A binder for this site on a thioesterase from Euryarchaeota had to cover exposed hydrophobic side chains, satisfy the backbone of a strand edge and accommodate a rim of arginines and aspartates. All structures and outcomes were computed, not measured, with each effect obtained by comparing predicted interfaces.

Target sequence: MRFRVFATLSMPAAAFVGLRIDRIDRNTCVTALPGGWRTQNPFRTMYWAVQGMGAELATGAVPFAISRSMPEKLRMFVVGVESTFTKRAKGKVTFTCENVGSARKAIERSMDTGESVDCDLKSVGRDASGDTVSAWIFKWNFRVLQDR

Starting binder: MKSKLDEMFDMLEEHGLGDNPAPVDKNKNVEERSAEEEKEYRKRVRELAKKAKELGNEGALFIAKFALPADDD

Structure prediction before any mutation:
Amino acid sequence: MRFRVFATLSMPAAAFVGLRIDRIDRNTCVTALPGGWRTQNPFRTMYWAVQGMGAELATGAVPFAISRSMPEKLRMFVVGVESTFTKRAKGKVTFTCENVGSARKAIERSMDTGESVDCDLKSVGRDASGDTVSAWIFKWNFRVLQDR
Amino acid sequence: MKSKLDEMFDMLEEHGLGDNPAPVDKNKNVEERSAEEEKEYRKRVRELAKKAKELGNEGALFIAKFALPADDD
């Protein structure tokens, strides 16, 4: 089965707008949205909510991948979002989270205690000009479930 | 969590998914791969996906799914 078919069936909005991961390691995740008519508002710039999809994935890809790589079940969800928009986003927009390593630490703390752990992950959006277009804080809640 | 999670991150590093693109335009201050770098990146991601599938590493497979562009063959 091609990866594109699987992504479309499970995450159709992300597949439709062309959301991708451009770079990822233990501490950093960069996502990208190519822009274009699928993402544009009436002014032909990127909808703020579409930016949110890229910004969120930059913070959530690592913890989600961790959840797929661990035997315990992980409950994870965003409980709060703060955002600031500084420039209209045109063309390709990248979103960078440089503190994603904090998610692993939060998950490990939840594993050790059995309790929920909040974790703030920051994401910065930049368009093709290299200018910051948006800044984001995603408040994630993680809880490792030890039993059913 | 330790062995599969460490395996995932090791595979990401081994396939260069954490590497910064080389600058192709001195006036740009945003991450951007050249056409040749993009071709090499896609090759590395396909290799990552193959290895993740061989090892049953679902986290690495999820990442490979989103590292390829929508129109990749």

Each design was made from the template, the best binder up to that point. Mutated residues belong to the binder, and their contact partners to the target.

Design 1 combined Phe9 to Trp, Lys65 to Ser and Ala70 to Lys. Phe9 had rested against target Asp25, Arg26 and Val62, Lys65 against Phe6, and the Ala70 backbone had hydrogen-bonded to Arg4. Predicted stability was essentially unchanged, and the template was kept. Trp9 retained the same partners and Ser65 took up a backbone bond to Arg4, but two salt bridges from the binder's first helix disappeared. Gains and losses may have cancelled.

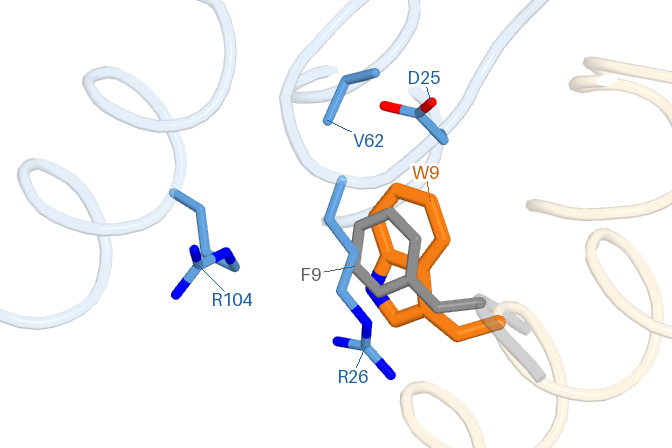
Phe9 (gray) to Trp (orange), with target Asp25, Arg26, Val62 and Arg104 (blue). Here and below, any dashes link polar atoms that lie close in one sampled model; only those that persist from model to model count as bonds in the text.

Design 2 changed Phe66 to Met in the third helix, where the ring had contacted target Met11, Ala14, Ile21 and Leu57. The mutation was predicted to stabilize the complex and was carried forward. Met66 kept Met11, Ile21 and a backbone hydrogen bond to Ile21. No contact was added, but a flexible chain may have fitted this hydrophobic patch more easily.

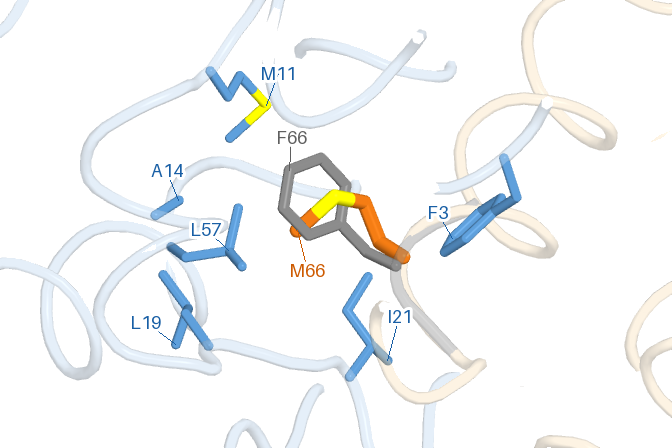
Phe66 to Met, with target Met11, Ala14, Ile21 and Leu57.

Design 3 paired Gly18 to Ile with Asn20 to Glu. These loop residues had hydrogen-bonded to the target's Ile24 backbone and Arg23, respectively. By the model, binding became far less likely. Ile18 lay against Asp25, and both bonds vanished, as did the salt bridge from binder Glu31 to Arg23, suggesting a loosened loop.

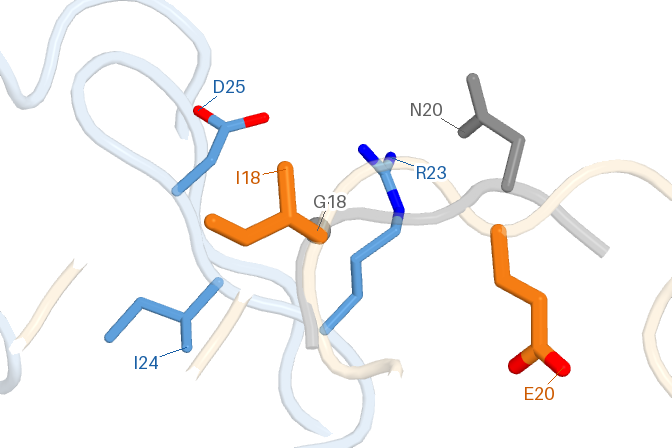
Gly18 to Ile and Asn20 to Glu, with target Arg23, Ile24 and Asp25.

Design 4 introduced Gly59 to Arg and Leu68 to Ile. The Gly59 backbone had bonded to target Ser69, while Leu68 had touched Phe3. The pair was predicted to destabilize the complex severely, and the binder could not be placed reliably. Arginine may have lacked room against the target helix, although its effect was not isolated.

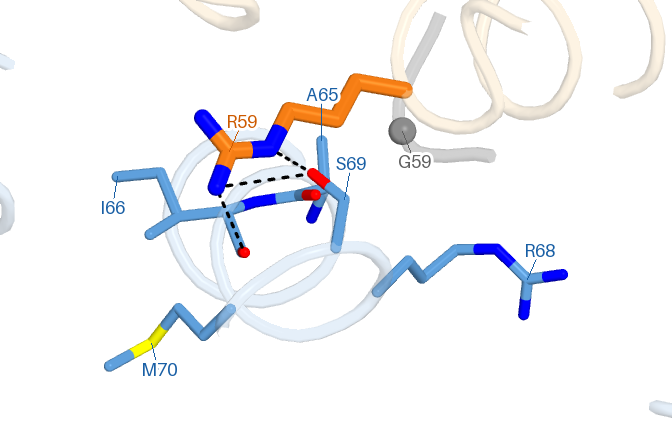
Gly59 to Arg, with target Ala65, Arg68 and Ser69.

Design 5 changed Phe9 to Asn, replacing the first-helix ring that lay on target Asp25, Arg26 and Val62. The model made this binder much less likely to bind and gave it no dependable orientation. A small amide probably could not replace the broad nonpolar surface of Phe or Trp.

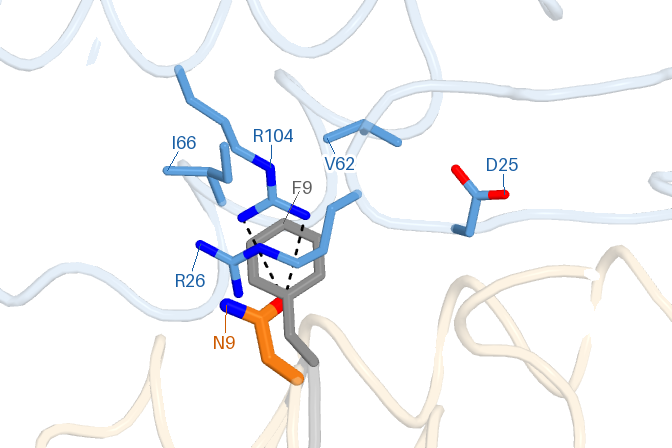
Phe9 to Asn, with target Asp25, Arg26 and Val62.

Design 6 carried Lys28 to Tyr, Val30 to Ile and Glu31 to Arg. Lys28 had grazed target Ser129 and Gly130, binder Val30 had touched Ala128, and Glu31 had paired with Arg23. Predicted stability fell. Ile30 met the target's Val30, but Tyr28 and Arg31 found no lasting partner. Charge reversal beside Arg23 plausibly contributed.

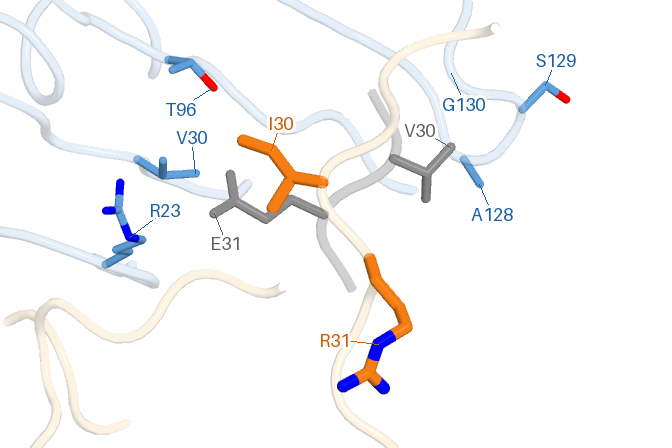
Val30 to Ile and Glu31 to Arg, with target Arg23, Val30 and Ala128.

Design 7 combined Leu12 to Ile and Lys28 to Arg. Leu12 had only brushed target Ile24, as Lys28 had Ser129 and Gly130. This design was more likely to bind, by the model, and became the template. Ile12 settled against Ile24, while Arg28 stayed peripheral. Binder Met8 reached Ile66, and binder Asn29 bonded to Thr94 and the Asp127 backbone, so either mutation may have helped seat its neighbors.

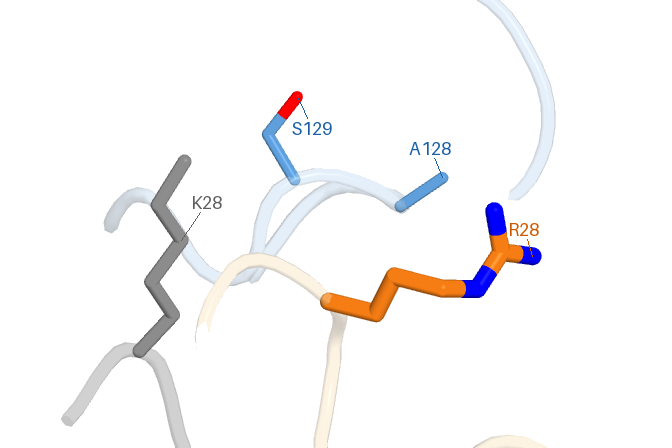
Lys28 to Arg, with target Ala128 and Ser129 and the old binder laid onto the new pose.

Design 8 made Asn29 to Asp and Phe62 to Leu. Asn29 had bonded to target Thr94, Asp127 and Ala128, and Phe62 had covered Ala61, Phe64 and Ala65. A large destabilization was predicted. Asp29, whose side chain cannot donate hydrogen bonds, lost that network, and Leu62 exchanged Ala61 for Phe6. Either change could have been responsible.

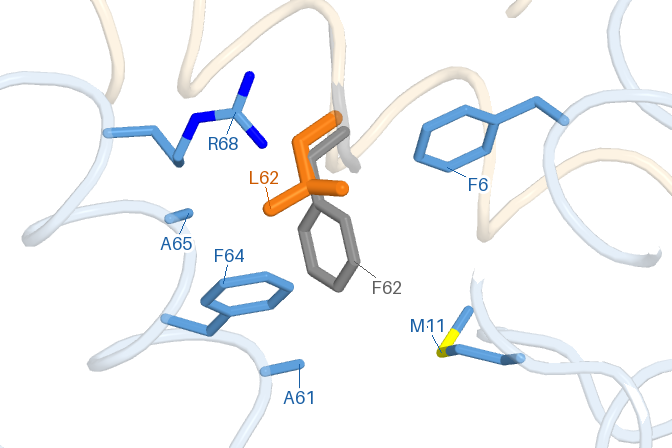
Phe62 to Leu, with target Phe6, Ala61, Phe64 and Ala65.

Design 9 joined Met8 to Gln with Tyr41 to Arg. Met8 had contacted target Ala65 and Ile66, and Tyr41 had bonded to the backbone of Ile21 and Asp22. The model judged binding less likely. Gln8 traded Ile66 for a bond to Ser69, while Arg41 kept the backbone bonds but sat near target Arg20. Lost packing and charge repulsion were both plausible costs.

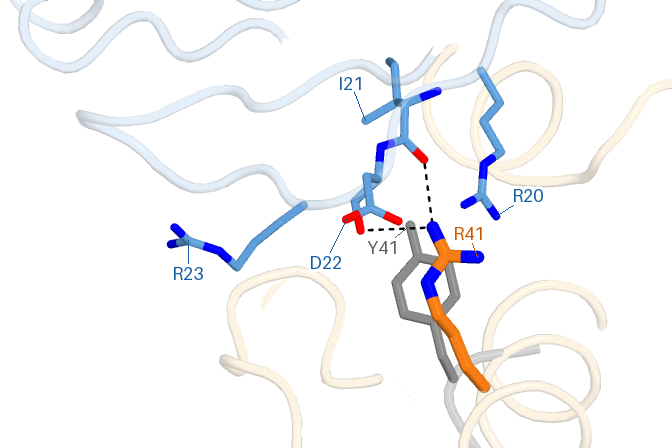
Tyr41 to Arg, with target Arg20, Ile21 and Asp22.

Design 10 changed Ala67 to Trp, at a third-helix position in light contact with target Arg20 and Ile21. The mutation was predicted to destabilize the complex greatly. The indole spread along Ile21 to Ile24, but binder Met8 and Phe9 both lost Ile66, as though the added bulk had displaced the first helix.

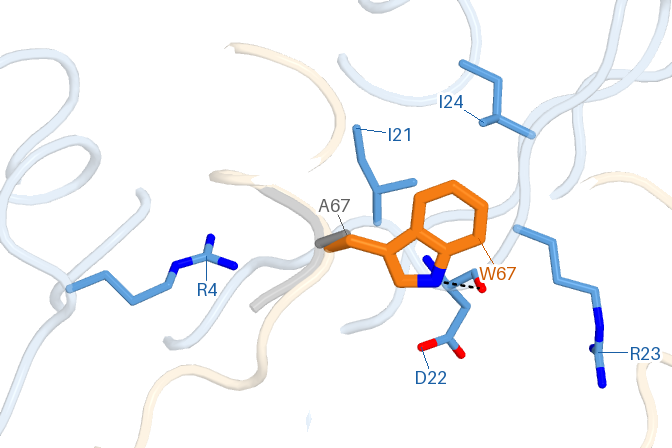
Ala67 to Trp, with target Ile21, Asp22, Arg23 and Ile24.

Design 11 made Gly18 to Ile alone, where the backbone had bonded to target Ile24. Binding was far less likely, by the model. Ile18 lost that bond and scarcely reached Arg23, and the first helix lost packing on Val62 and Ile66. The loop probably needed glycine's small size or conformational freedom.

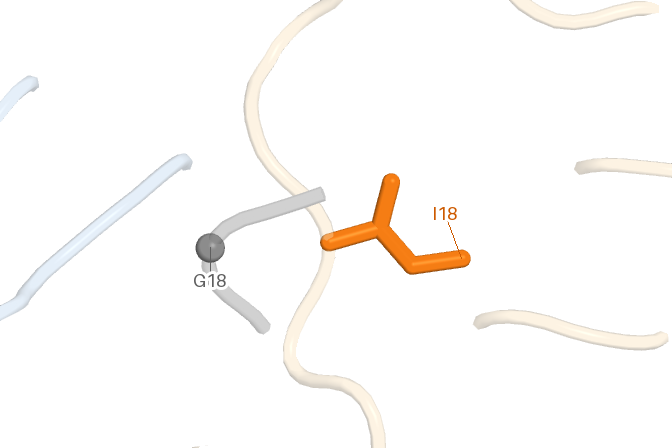
Gly18 to Ile, with the old binder laid onto the new pose and no target residue near enough to draw.

Design 12 combined Asn20 to Arg, Glu32 to Asp and Arg33 to Gln. Asn20 had bonded to target Arg23, Glu32 had skimmed Ala128, and Arg33 had formed a salt bridge with Asp22. Together the mutations were predicted to destabilize the complex. The new arginine bonded to the Asp22 backbone but approached the target's own Arg20, while Asp32 and Gln33 disengaged. Repulsion or the missing salt bridge may have mattered.

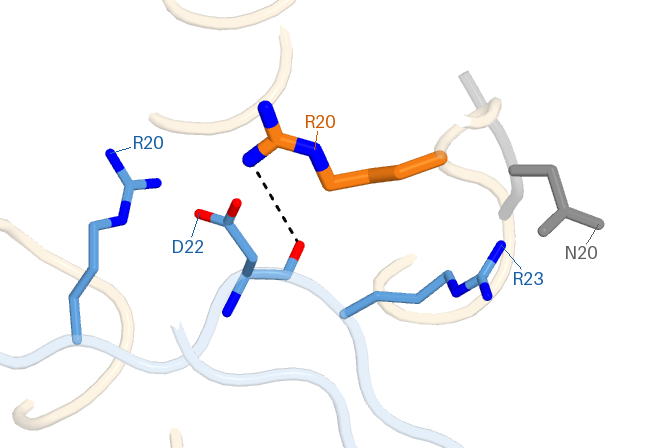
Asn20 to Arg, with target Arg20, Asp22 and Arg23.

Design 13 changed Ala67 to Glu, enlarging the methyl group beside target Arg20 and Ile21. The modelled likelihood of binding dropped sharply. Glu67 formed salt bridges with Arg4 and Arg20, but the binder shifted and its loop lost bonds to Arg23 and Thr94. As with Trp, a larger residue apparently gained local contacts at the expense of overall fit.

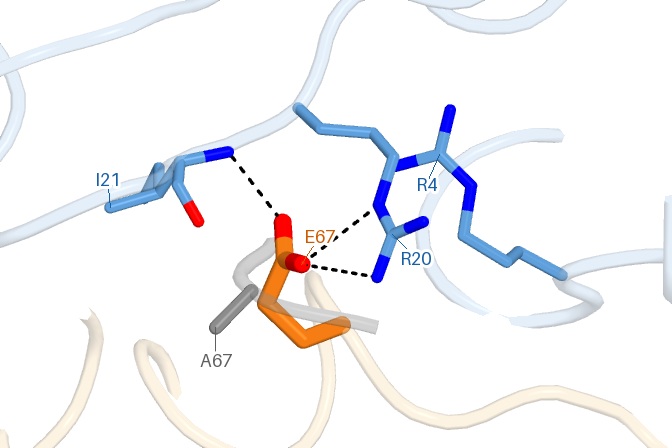
Ala67 to Glu, with target Arg4, Arg20 and Ile21.

Design 14 introduced Glu58 to Asp and Gly59 to Asp, where the third helix had leaned on target Arg68 and bonded to Ser69. The predicted complex was strongly destabilized, with no trustworthy placement. Crowding at position 59 was again possible, though shortening Glu58 could also have contributed.

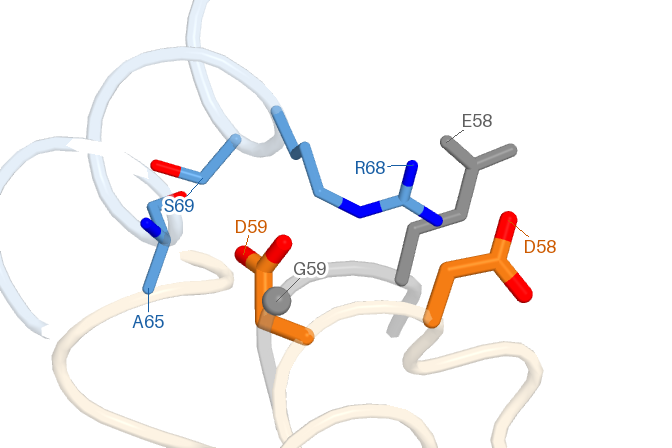
Glu58 to Asp and Gly59 to Asp, with target Ala65, Arg68 and Ser69.

Design 15 reversed two charges, Glu38 to Lys and Lys65 to Glu. Glu38 had paired with target Arg20, and Lys65 had lain across Phe3 and Phe6. By the model, this binder was far less likely to bind. Lys38 held no partner, Glu65 bonded to Arg4 and the Phe6 backbone, and the pose moved. Losing the Arg20 salt bridge was a likely factor.

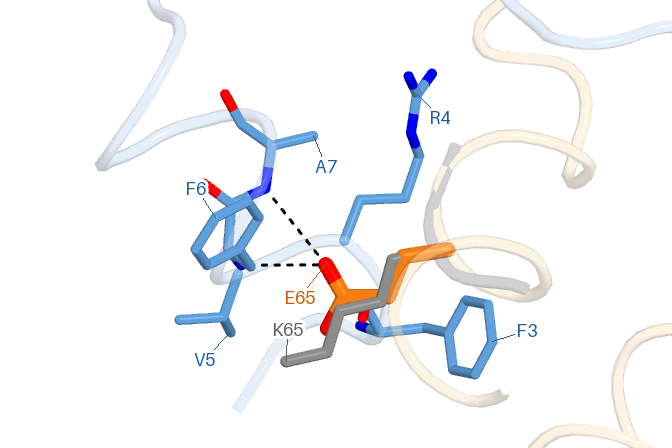
Lys65 to Glu, with target Phe3, Arg4 and Phe6.

Design 16 paired Phe62 to Leu with Ala67 to Phe. Phe62 had covered target Ala61, Phe64 and Ala65, and Ala67 had just reached Arg20 and Ile21. Predicted stability fell steeply. Leu62 again left Ala61 for Phe6, Phe67 contacted Ile21, Arg23 and Ile24, and binder Tyr41 lost its bond to Ile21. Bulk at position 67 may have sufficed, leaving the role of Leu62 unresolved.

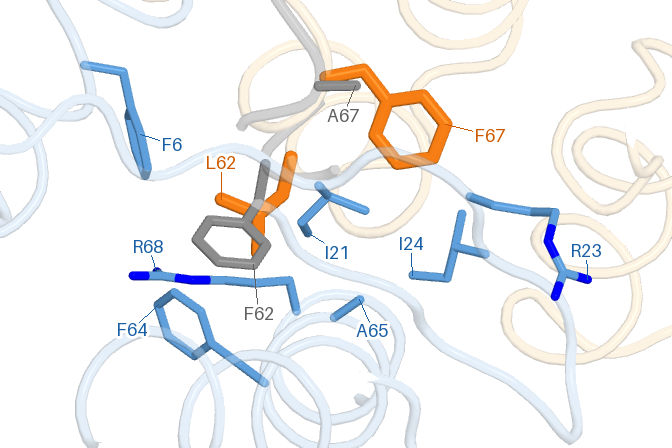
Phe62 to Leu and Ala67 to Phe, with target Phe6, Ile21, Ile24 and Phe64.

Design 17 made Gly18 to Leu and Gly59 to Glu, at backbones that had bonded to target Ile24 and Ser69. The model found binding much less likely and could not settle on an arrangement. Both positions may have been too confined for side chains.

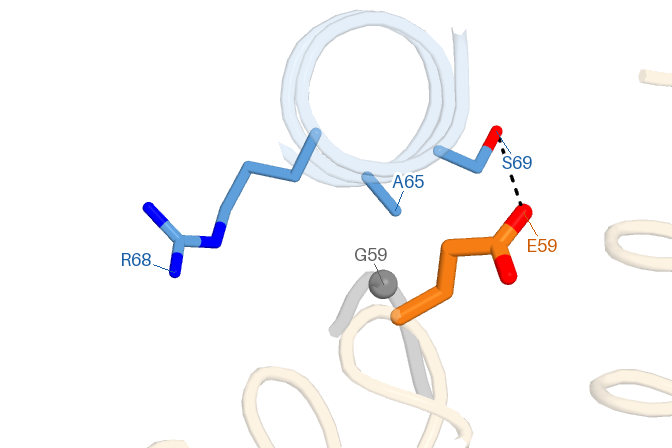
Gly59 to Glu, with target Ala65, Arg68 and Ser69.

Design 18 changed Asn20 to Ile, replacing the amide bonded to target Arg23. This was predicted to destabilize the complex. Ile20 hardly met Arg23, and binder Asn29 lost its hold on Ala128. A branched, nonpolar residue probably suited this polar loop poorly.

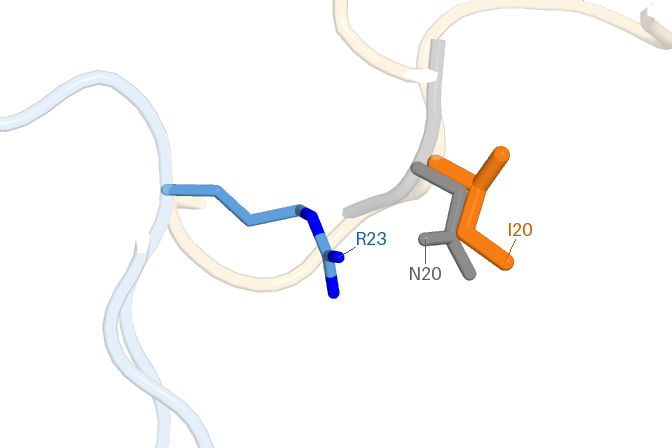
Asn20 to Ile, with target Arg23.

Design 19 combined Asp6 to Glu, Asn20 to Lys and Met66 to Leu. Asp6 had paired with target Arg104, Asn20 had bonded to Arg23, and Met66 had contacted Met11 and Ile21. The design was more likely to bind, by the model, and became the template. The longer Glu6 bridged both Arg26 and Arg104, Lys20 lay along Arg23, and Leu66 added Leu57. Better charge pairing and fuller packing may both have helped, but no mutation was isolated.

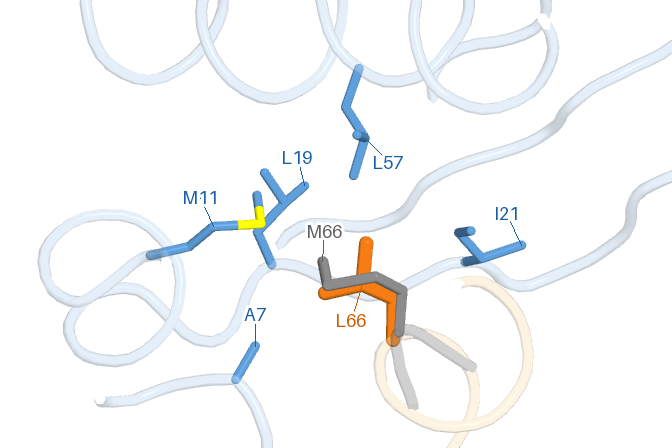
Met66 to Leu, with target Met11, Ile21 and Leu57.

Design 19 was the best overall, with a confidently predicted interface, and was far more likely to bind than the starting binder, by the model. It carried Asp6 to Glu, Leu12 to Ile, Asn20 to Lys, Lys28 to Arg and Phe66 to Leu.

Final binder: MKSKLEEMFDMIEEHGLGDKPAPVDKNRNVEERSAEEEKEYRKRVRELAKKAKELGNEGALFIAKLALPADDD

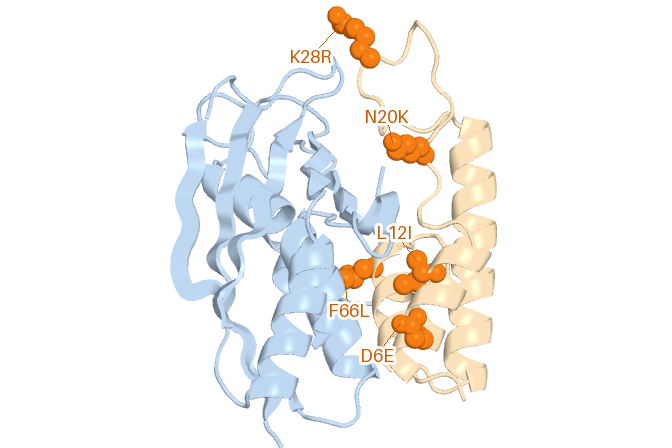
The final complex, with the target pale blue, the binder pale orange and side chains differing from the start as orange spheres.

The predictions favored a hydrophobic center on the binder: an aromatic residue at position 9 against target Val62, a non-aromatic Leu or Met at 66 against Met11 and Ile21, and, less certainly, Met8, Ile12 and Phe62. Around it, they favored acids at binder positions 6, 31 and 38 facing target arginines, Arg33 opposite target Asp22, hydrogen-bond donors at 29 and 41, and Asn or Lys at 20, although most of this evidence came from combined mutations. They disfavored reversing those charges, replacing binder Gly18 or probably Gly59, and enlarging Ala67, even when the larger side chain made new contacts.